Interviewer: The target is the bacterial phosphocarrier protein HPr: MITKQVYVNIKTGLHARPASYFVDVASKFVSDINISFSGVTVNAKSIIGVLSLSVGEGDQVTLVVDGPDEEEALDALEKILSGEDGLLDNQVG

The starting minibinder is: SLGREMIASFKETIAAMIEAAKKEIKSKKIIRMTKNTGAEDIREFKNFVAKVSGIKSYATKLAKLRAEKAKLLVKFMRTIEKLAKLQ

Predicted structure:
Amino acid sequence: MITKQVYVNIKTGLHARPASYFVDVASKFVSDINISFSGVTVNAKSIIGVLSLSVGEGDQVTLVVDGPDEEEALDALEKILSGEDGLLDNQVG
Amino acid sequence: SLGREMIASFKETIAAMIEAAKKEIKSKKIIRMTKNTGAEDIREFKNFVAKVSGIKSYATKLAKLRAEKAKLLVKFMRTIEKLAKLQ
Repeated sequence: MITKQVYVNIKTGLHARPASYFVDVASKFVSDINISFSGVTVNAKSIIGVLSLSVGEGDQVTLVVDGPDEEEALDALEKILSGEDGLLDNQVG
Repeated sequence: SLGREMIASFKETIAAMIEAAKKEIKSKKIIRMTKNTGAEDIREFKNFVAKVSGIKSYATKLAKLRAEKAKLLVKFMRTIEKLAKLQ
């Protein structure tokens, strides 16, 4: 199990297309993945859950990843949140 | 103003949650959403924004607005889950 605090560097925050992409990537991993913000924890594989966090640019979230692919999952999701994933370059917003 | 920005943010999030749920509802053929879905939640948040408008500390007001926003969005998520039967 890995727990890590990540600053969000996505212009629109974790809304709309960034949230959908984040959830799609999270869903490809076997590990259990949770994301927390402001005392609320949701399943990172749930688009409605992730949207409910209402995470904005500059906010700090906590990722909790537990499973056989936890290191790969954390790395992928951290890159998305930090703005280092090139596939988010097509985001509106 | 902070209140207007928070209301705009809340409305945008409600709209995004509705759109995501519509995609899942269509695949399961469960359609229980109307034009008024989320309106009560938006009205409740607007009322809370008005309630805390007199707070002078920006940091205190922001903290209260963020906490209420989170509470109401989780409540709305539960409503959406019932309507869409998300498992």

All structures, and all gains or losses in binding, are computed rather than measured.

What does Ala16→Arg + Met77→Leu do to the binder?

Designer: Ala16, in helix 1, rests on the target's Leu51, and Met77, in helix 3, on its Ile48 and Ser52. The pair ranks lower, so the start remains the baseline. No reliable bound arrangement emerges. Arginine may suit that hydrophobic spot poorly, but either edit could be responsible.

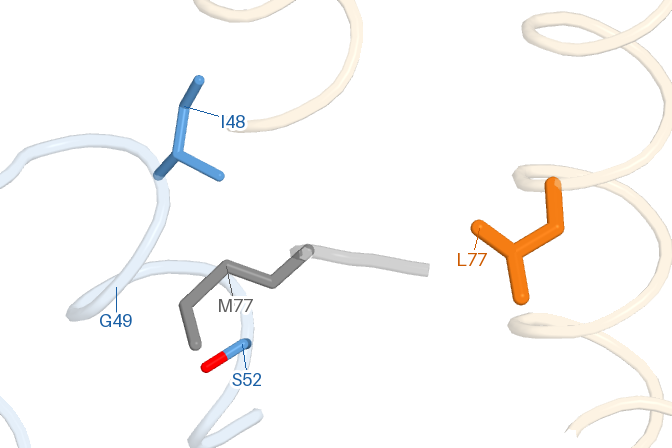
Met77→Leu overlaid on the earlier pose, with the old side chain gray, the new one orange, and target Ile48, Gly49 and Ser52 blue. These views use one predicted model apiece and draw its polar contacts as dashes; a bond that most other predictions lack is treated as absent in the text.

Interviewer: What about Ala21→Leu + Val74→Ile?

Designer: Ala21 only grazes target Ile48, as Val74 does target Val40. Predicted affinity is about level, and the baseline stays. Both larger side chains now settle against those partners, so extra contact alone need not help.

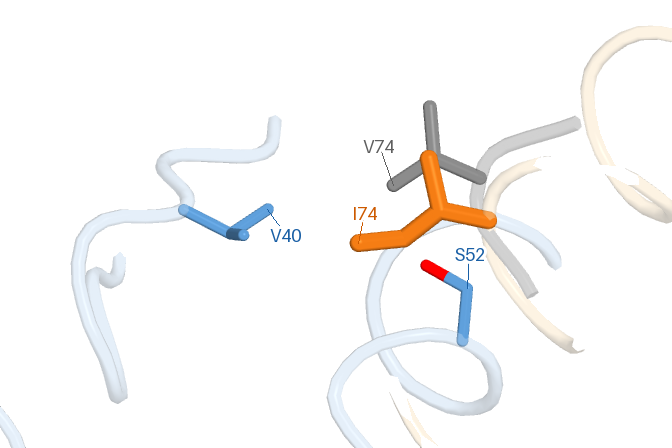
Val74→Ile beside target Val40 and Ser52.

Interviewer: And Ala70→Met + Met77→Lys?

Designer: Ala70, in helix 3, has no lasting contact, while Met77 lies on target Ile48 and Ser52. This trial ranks higher and becomes the baseline. Met70 reaches the target's Phe37, Ser38, Val40 and Leu53. Lys77 keeps the old partners and adds target Gly49, although binder Ala16 leaves target Leu51. Methionine plausibly covers an unused, largely hydrophobic patch, while lysine can lay its carbon chain along the target's helix. Neither edit can take sole credit.

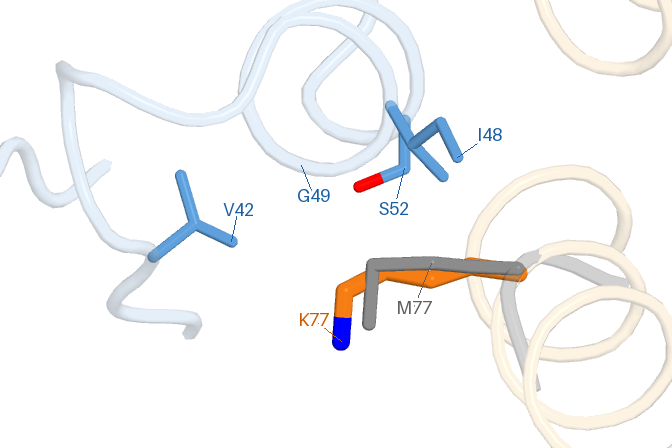
Met77→Lys with target Val42, Ile48, Gly49 and Ser52.

Interviewer: From there, how does Ala20→Phe + Lys77→Val fare?

Designer: Ala20, in helix 1, sits against target Ile47 and Ile48, and Lys77 against target Ile48, Gly49 and Ser52. Predicted affinity falls sharply, with no dependable pose. A ring may crowd the space at 20, or valine may lack the reach needed at 77.

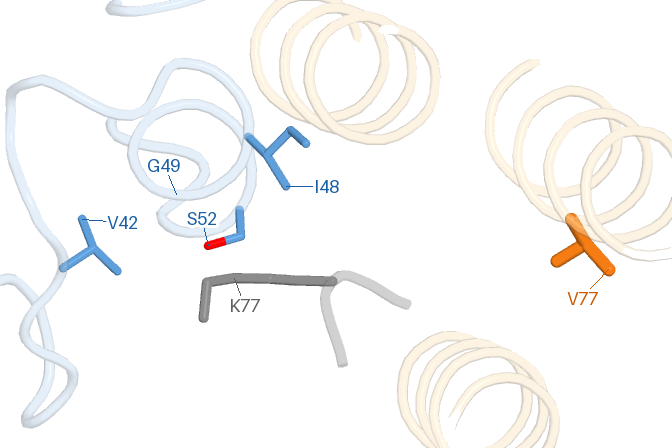
Lys77→Val overlaid on the earlier pose, near target Val42, Ile48, Gly49 and Ser52.

Interviewer: What happens with Glu24→Ala + Lys69→Leu?

Designer: Glu24, in helix 1, brushes target Ile48. Lys69, in helix 3, leans on target Ser54 and hydrogen-bonds to it. The variant ranks far lower and cannot be placed with confidence. Leucine's side chain cannot make that bond, which may be part of the cost.

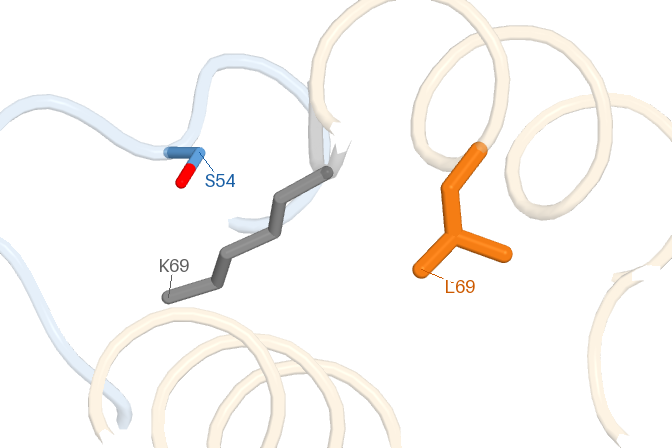
Lys69→Leu overlaid on the earlier pose beside target Ser54.

Interviewer: And Glu68→Lys alone?

Designer: Glu68 is in helix 3, without a consistent target partner. By the model, the variant is much less likely to bind, and its placement is uncertain. The contacts don't explain this; the charge reversal might disturb interactions within the binder.

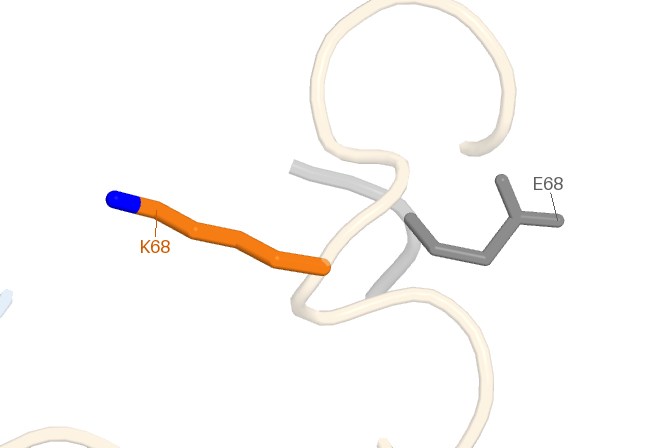
Glu68→Lys, with no target residue close enough to draw.

Interviewer: How about Glu24→Arg + Lys69→Ala?

Designer: These again replace the light touch on target Ile48 and the hydrogen bond to target Ser54. Predicted affinity falls steeply, leaving no trustworthy complex. Losing Lys69 is a plausible common cause, but Glu24 changes in both trials too.

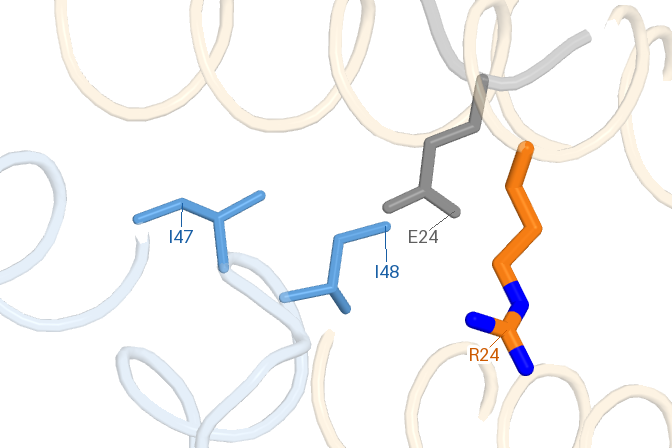
Glu24→Arg near target Ile47 and Ile48.

Interviewer: What does Lys61→Glu do?

Designer: Lys61, in helix 3, makes no sustained contact with HPr. The edit ranks far lower, with no clear pose. Again the contacts offer no explanation, though an effect on the binder's own fold is possible.

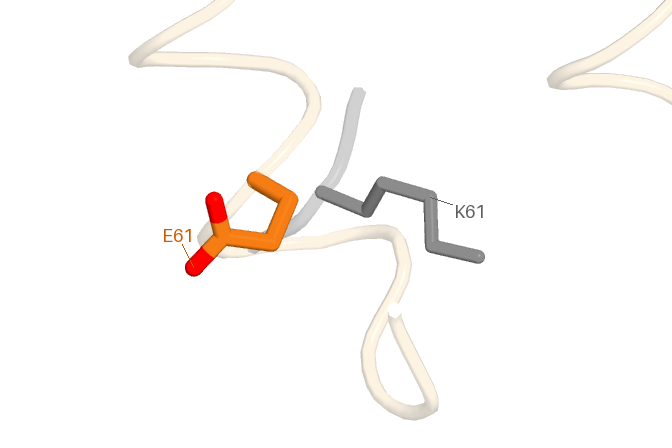
Lys61→Glu overlaid on the earlier pose, with no target residue nearby.

Interviewer: And Lys77→Phe?

Designer: Lys77 runs along target Ile48, Gly49 and Ser52. Predicted affinity falls a long way, and the model finds no convincing fit. This single edit shows that position 77 itself matters. A rigid ring probably fits poorly where a flexible chain can adapt, and the lost charge may also count.

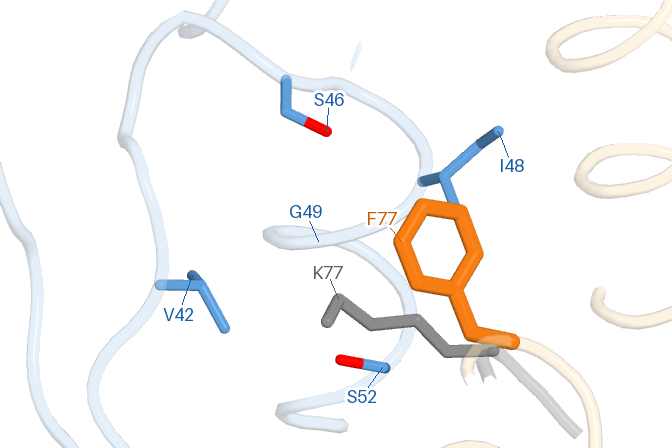
Lys77→Phe overlaid on the earlier pose, with target Val42, Ser46, Ile48, Gly49 and Ser52.

Interviewer: What comes of Arg66→Asp + Lys69→Arg?

Designer: Arg66, in helix 3, forms a salt bridge with target Asp59 and a hydrogen bond to the backbone of target Ser54, the residue Lys69 also holds. The pair ranks far lower and has no reliable pose. Aspartate would face another negative charge, a likely penalty, though the edit at 69 may contribute.

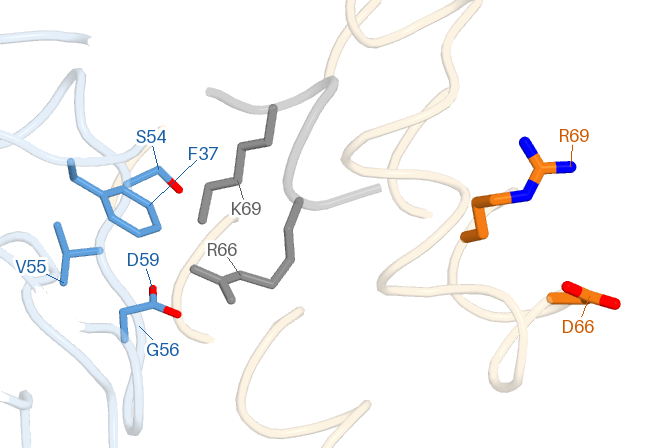
Arg66→Asp + Lys69→Arg overlaid on the earlier pose, with target Phe37, Ser54, Val55, Gly56 and Asp59.

Interviewer: And Met70→Arg + Lys77→Arg?

Designer: Met70 covers target Phe37, Ser38, Val40 and Leu53, and Lys77 meets target Ile48, Gly49 and Ser52. The model makes this variant less likely to bind. On the target, Arg70 gives up Val40 and Leu53 for Ser54, while Arg77 loses Gly49 but hydrogen-bonds to Ser52. The new bond may not repay the lost hydrophobic contact.

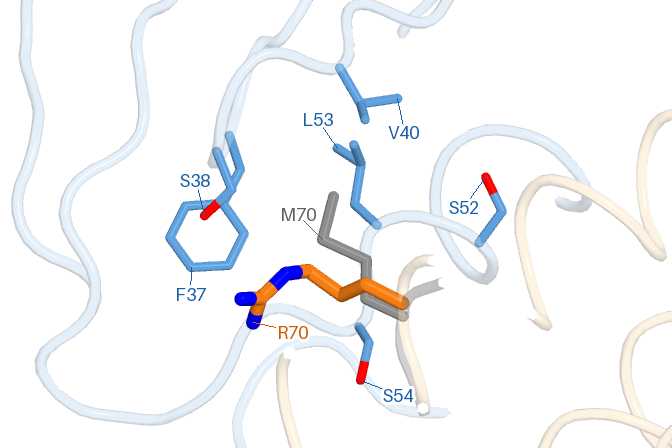
Met70→Arg among target Phe37, Ser38, Val40, Ser52, Leu53 and Ser54.

Interviewer: How does Glu12→Met + Ala21→Phe turn out?

Designer: Both sit in helix 1, with Glu12 skimming the target's own Ala16 and Ala21 its Ile48. The variant ranks far lower, without a credible placement. Leucine is tolerated at 21 in an earlier pair, so perhaps the ring is too bulky, or losing Glu12 matters.

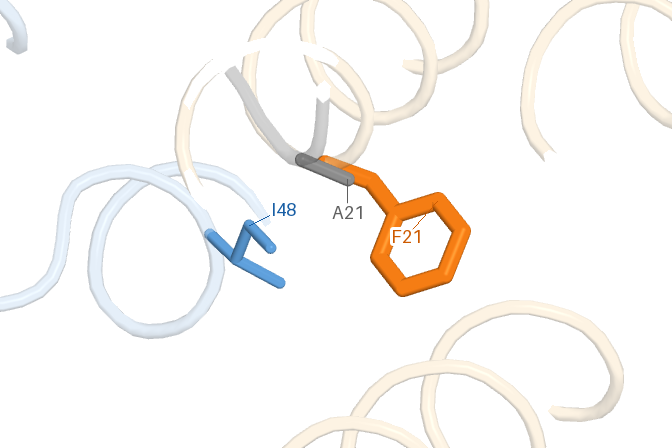
Ala21→Phe beside target Ile48.

Interviewer: What about Ala20→Met + Met70→Asn?

Designer: Ala20 nestles against target Ile47 and Ile48, and Met70 lies on the target's Phe37 patch. Predicted affinity falls heavily, and the pose is unresolved. Short, polar asparagine probably covers that patch poorly, and methionine may overfill position 20.

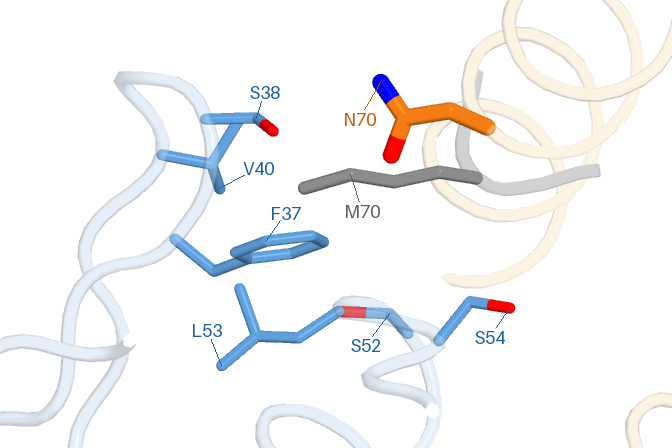
Met70→Asn with target Phe37, Ser38, Val40, Ser52, Leu53 and Ser54.

Interviewer: And Met17→Tyr + Glu24→Tyr?

Designer: Met17, in helix 1, presses on target Leu51, while Glu24 just reaches target Ile48. By the model, binding becomes far less likely, with no firm pose. The rings may keep helix 1 from seating, but their effects can't be separated.

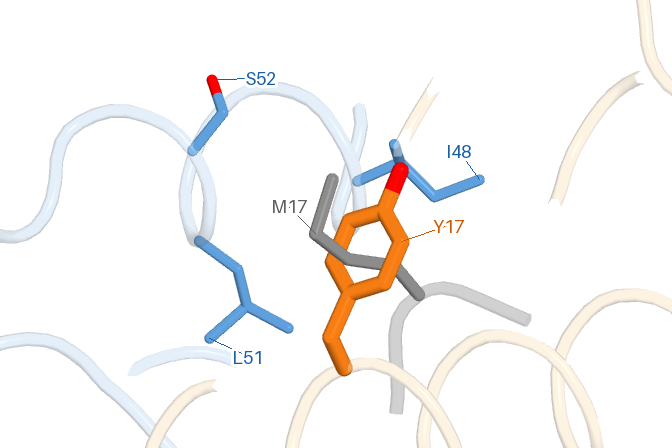
Met17→Tyr near target Ile48, Leu51 and Ser52.

Interviewer: What does Val52→Ala change?

Designer: The binder's Val52, in helix 2, has no regular target contact. The ranking is essentially unchanged, and alanine makes no steady contact either. The baseline is still the start with Ala70→Met + Met77→Lys.

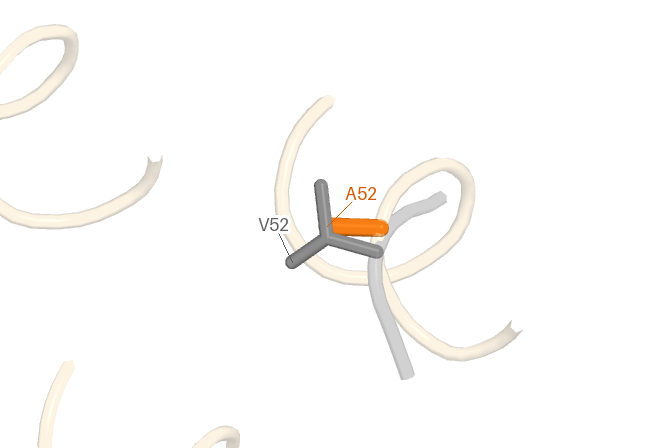
Val52→Ala, with no target residue in drawing range.

Interviewer: And Val52→Ala + Lys82→Glu?

Designer: Like Val52, the binder's Lys82, in helix 3, lacks a stable partner on HPr. Predicted affinity rises, and both edits join the baseline. Neither new residue engages the target, so the contacts leave this unexplained. Since Val52→Ala alone is neutral, Glu82 seems to matter, by itself or together with Ala52.

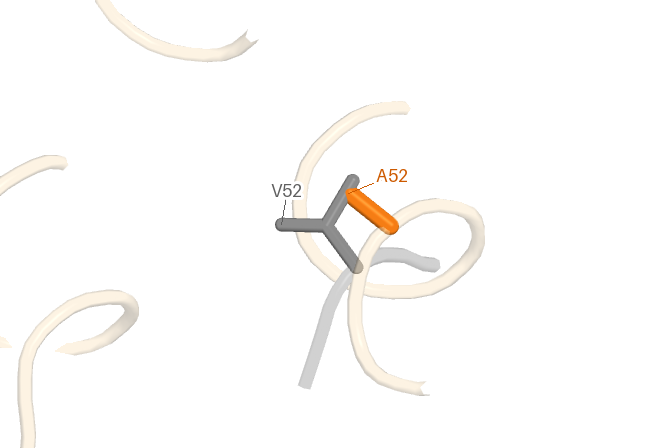
Val52→Ala in the paired variant, with no target residue nearby.

Interviewer: How does Val74→Leu do?

Designer: Val74, in helix 3, lightly touches target Val40 and Ser52. The edit ranks lower and is dropped. Yet Leu74 sits more fully on both, and binder Ala20 gains contact with target Ile48. Those contacts don't account for the decline; as with isoleucine, a larger side chain brings no evident benefit.

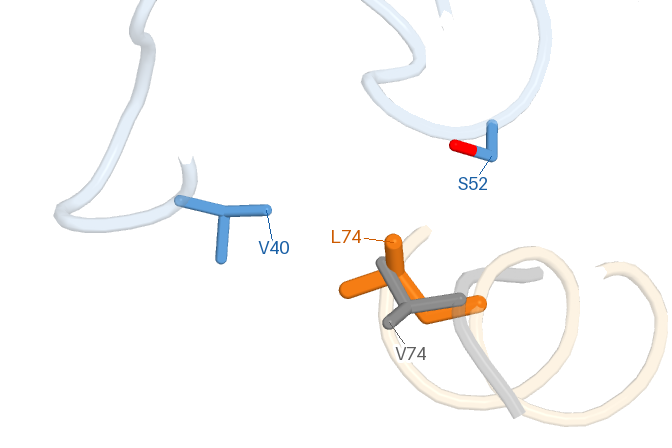
Val74→Leu beside target Val40 and Ser52.

Interviewer: What about Thr34→Ile?

Designer: Thr34, in helix 2, has no persistent target contact. The variant ranks higher and becomes the baseline. Ile34 also stays off the interface, but binder Ala20 trades target Ile47 for Ile48, Val74 settles on target Val40, and Lys77 adds target Val42. Isoleucine may adjust how the binder's helices fit together, shifting the binding face.

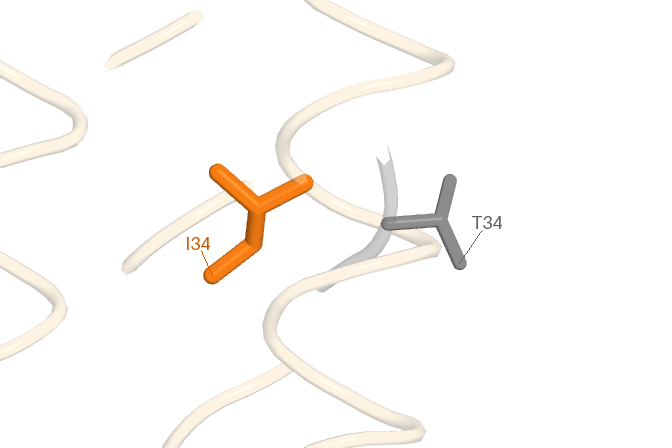
Thr34→Ile with the old binder overlaid on the new pose and no target residue nearby.

Interviewer: Which design ranks highest overall?

Designer: That one, carrying Thr34→Ile + Val52→Ala + Ala70→Met + Met77→Lys + Lys82→Glu. It ranks far higher than the start, and its interface is confidently predicted. Its sequence is: SLGREMIASFKETIAAMIEAAKKEIKSKKIIRMIKNTGAEDIREFKNFVAKASGIKSYATKLAKLRAEKMKLLVKFKRTIEELAKLQ

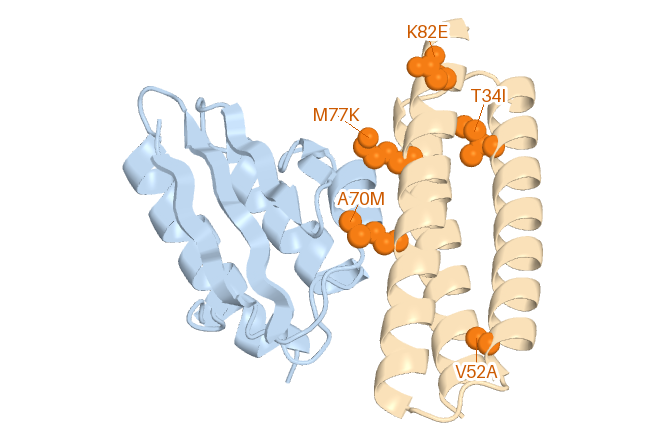
The final complex, with the target pale blue, the binder pale orange and side chains that differ from the start as orange spheres.

Interviewer: So what does HPr want from a binder?

Designer: The predictions favor hydrophobic coverage with a polar anchor beside it. From helix 3, a long nonpolar Met70 spans target Phe37, Ser38, Val40 and Leu53, and a flexible Lys77 lies across target Val42, Ile48, Gly49 and Ser52. Leu73, a compact Val74 and Ile80 fill in around target Ser52, Val40 and Ile48. Positively charged Arg66 and Lys69 hydrogen-bond to target Ser54, with Arg66 also pairing with target Asp59. From helix 1, Thr13 and Met17 meet target Leu51, and a small Ala20 meets target Ile48.

The predictions disfavor phenylalanine at binder position 77, leucine at 74 and charge reversals at 61 or 68. Paired edits also argue, less firmly, against bulk at 20, aromatic rings along helix 1's contact face, polar residues at 70, and replacing Arg66 or Lys69. Away from the interface, the predictions favor Ile34, and Glu82 alongside Ala52.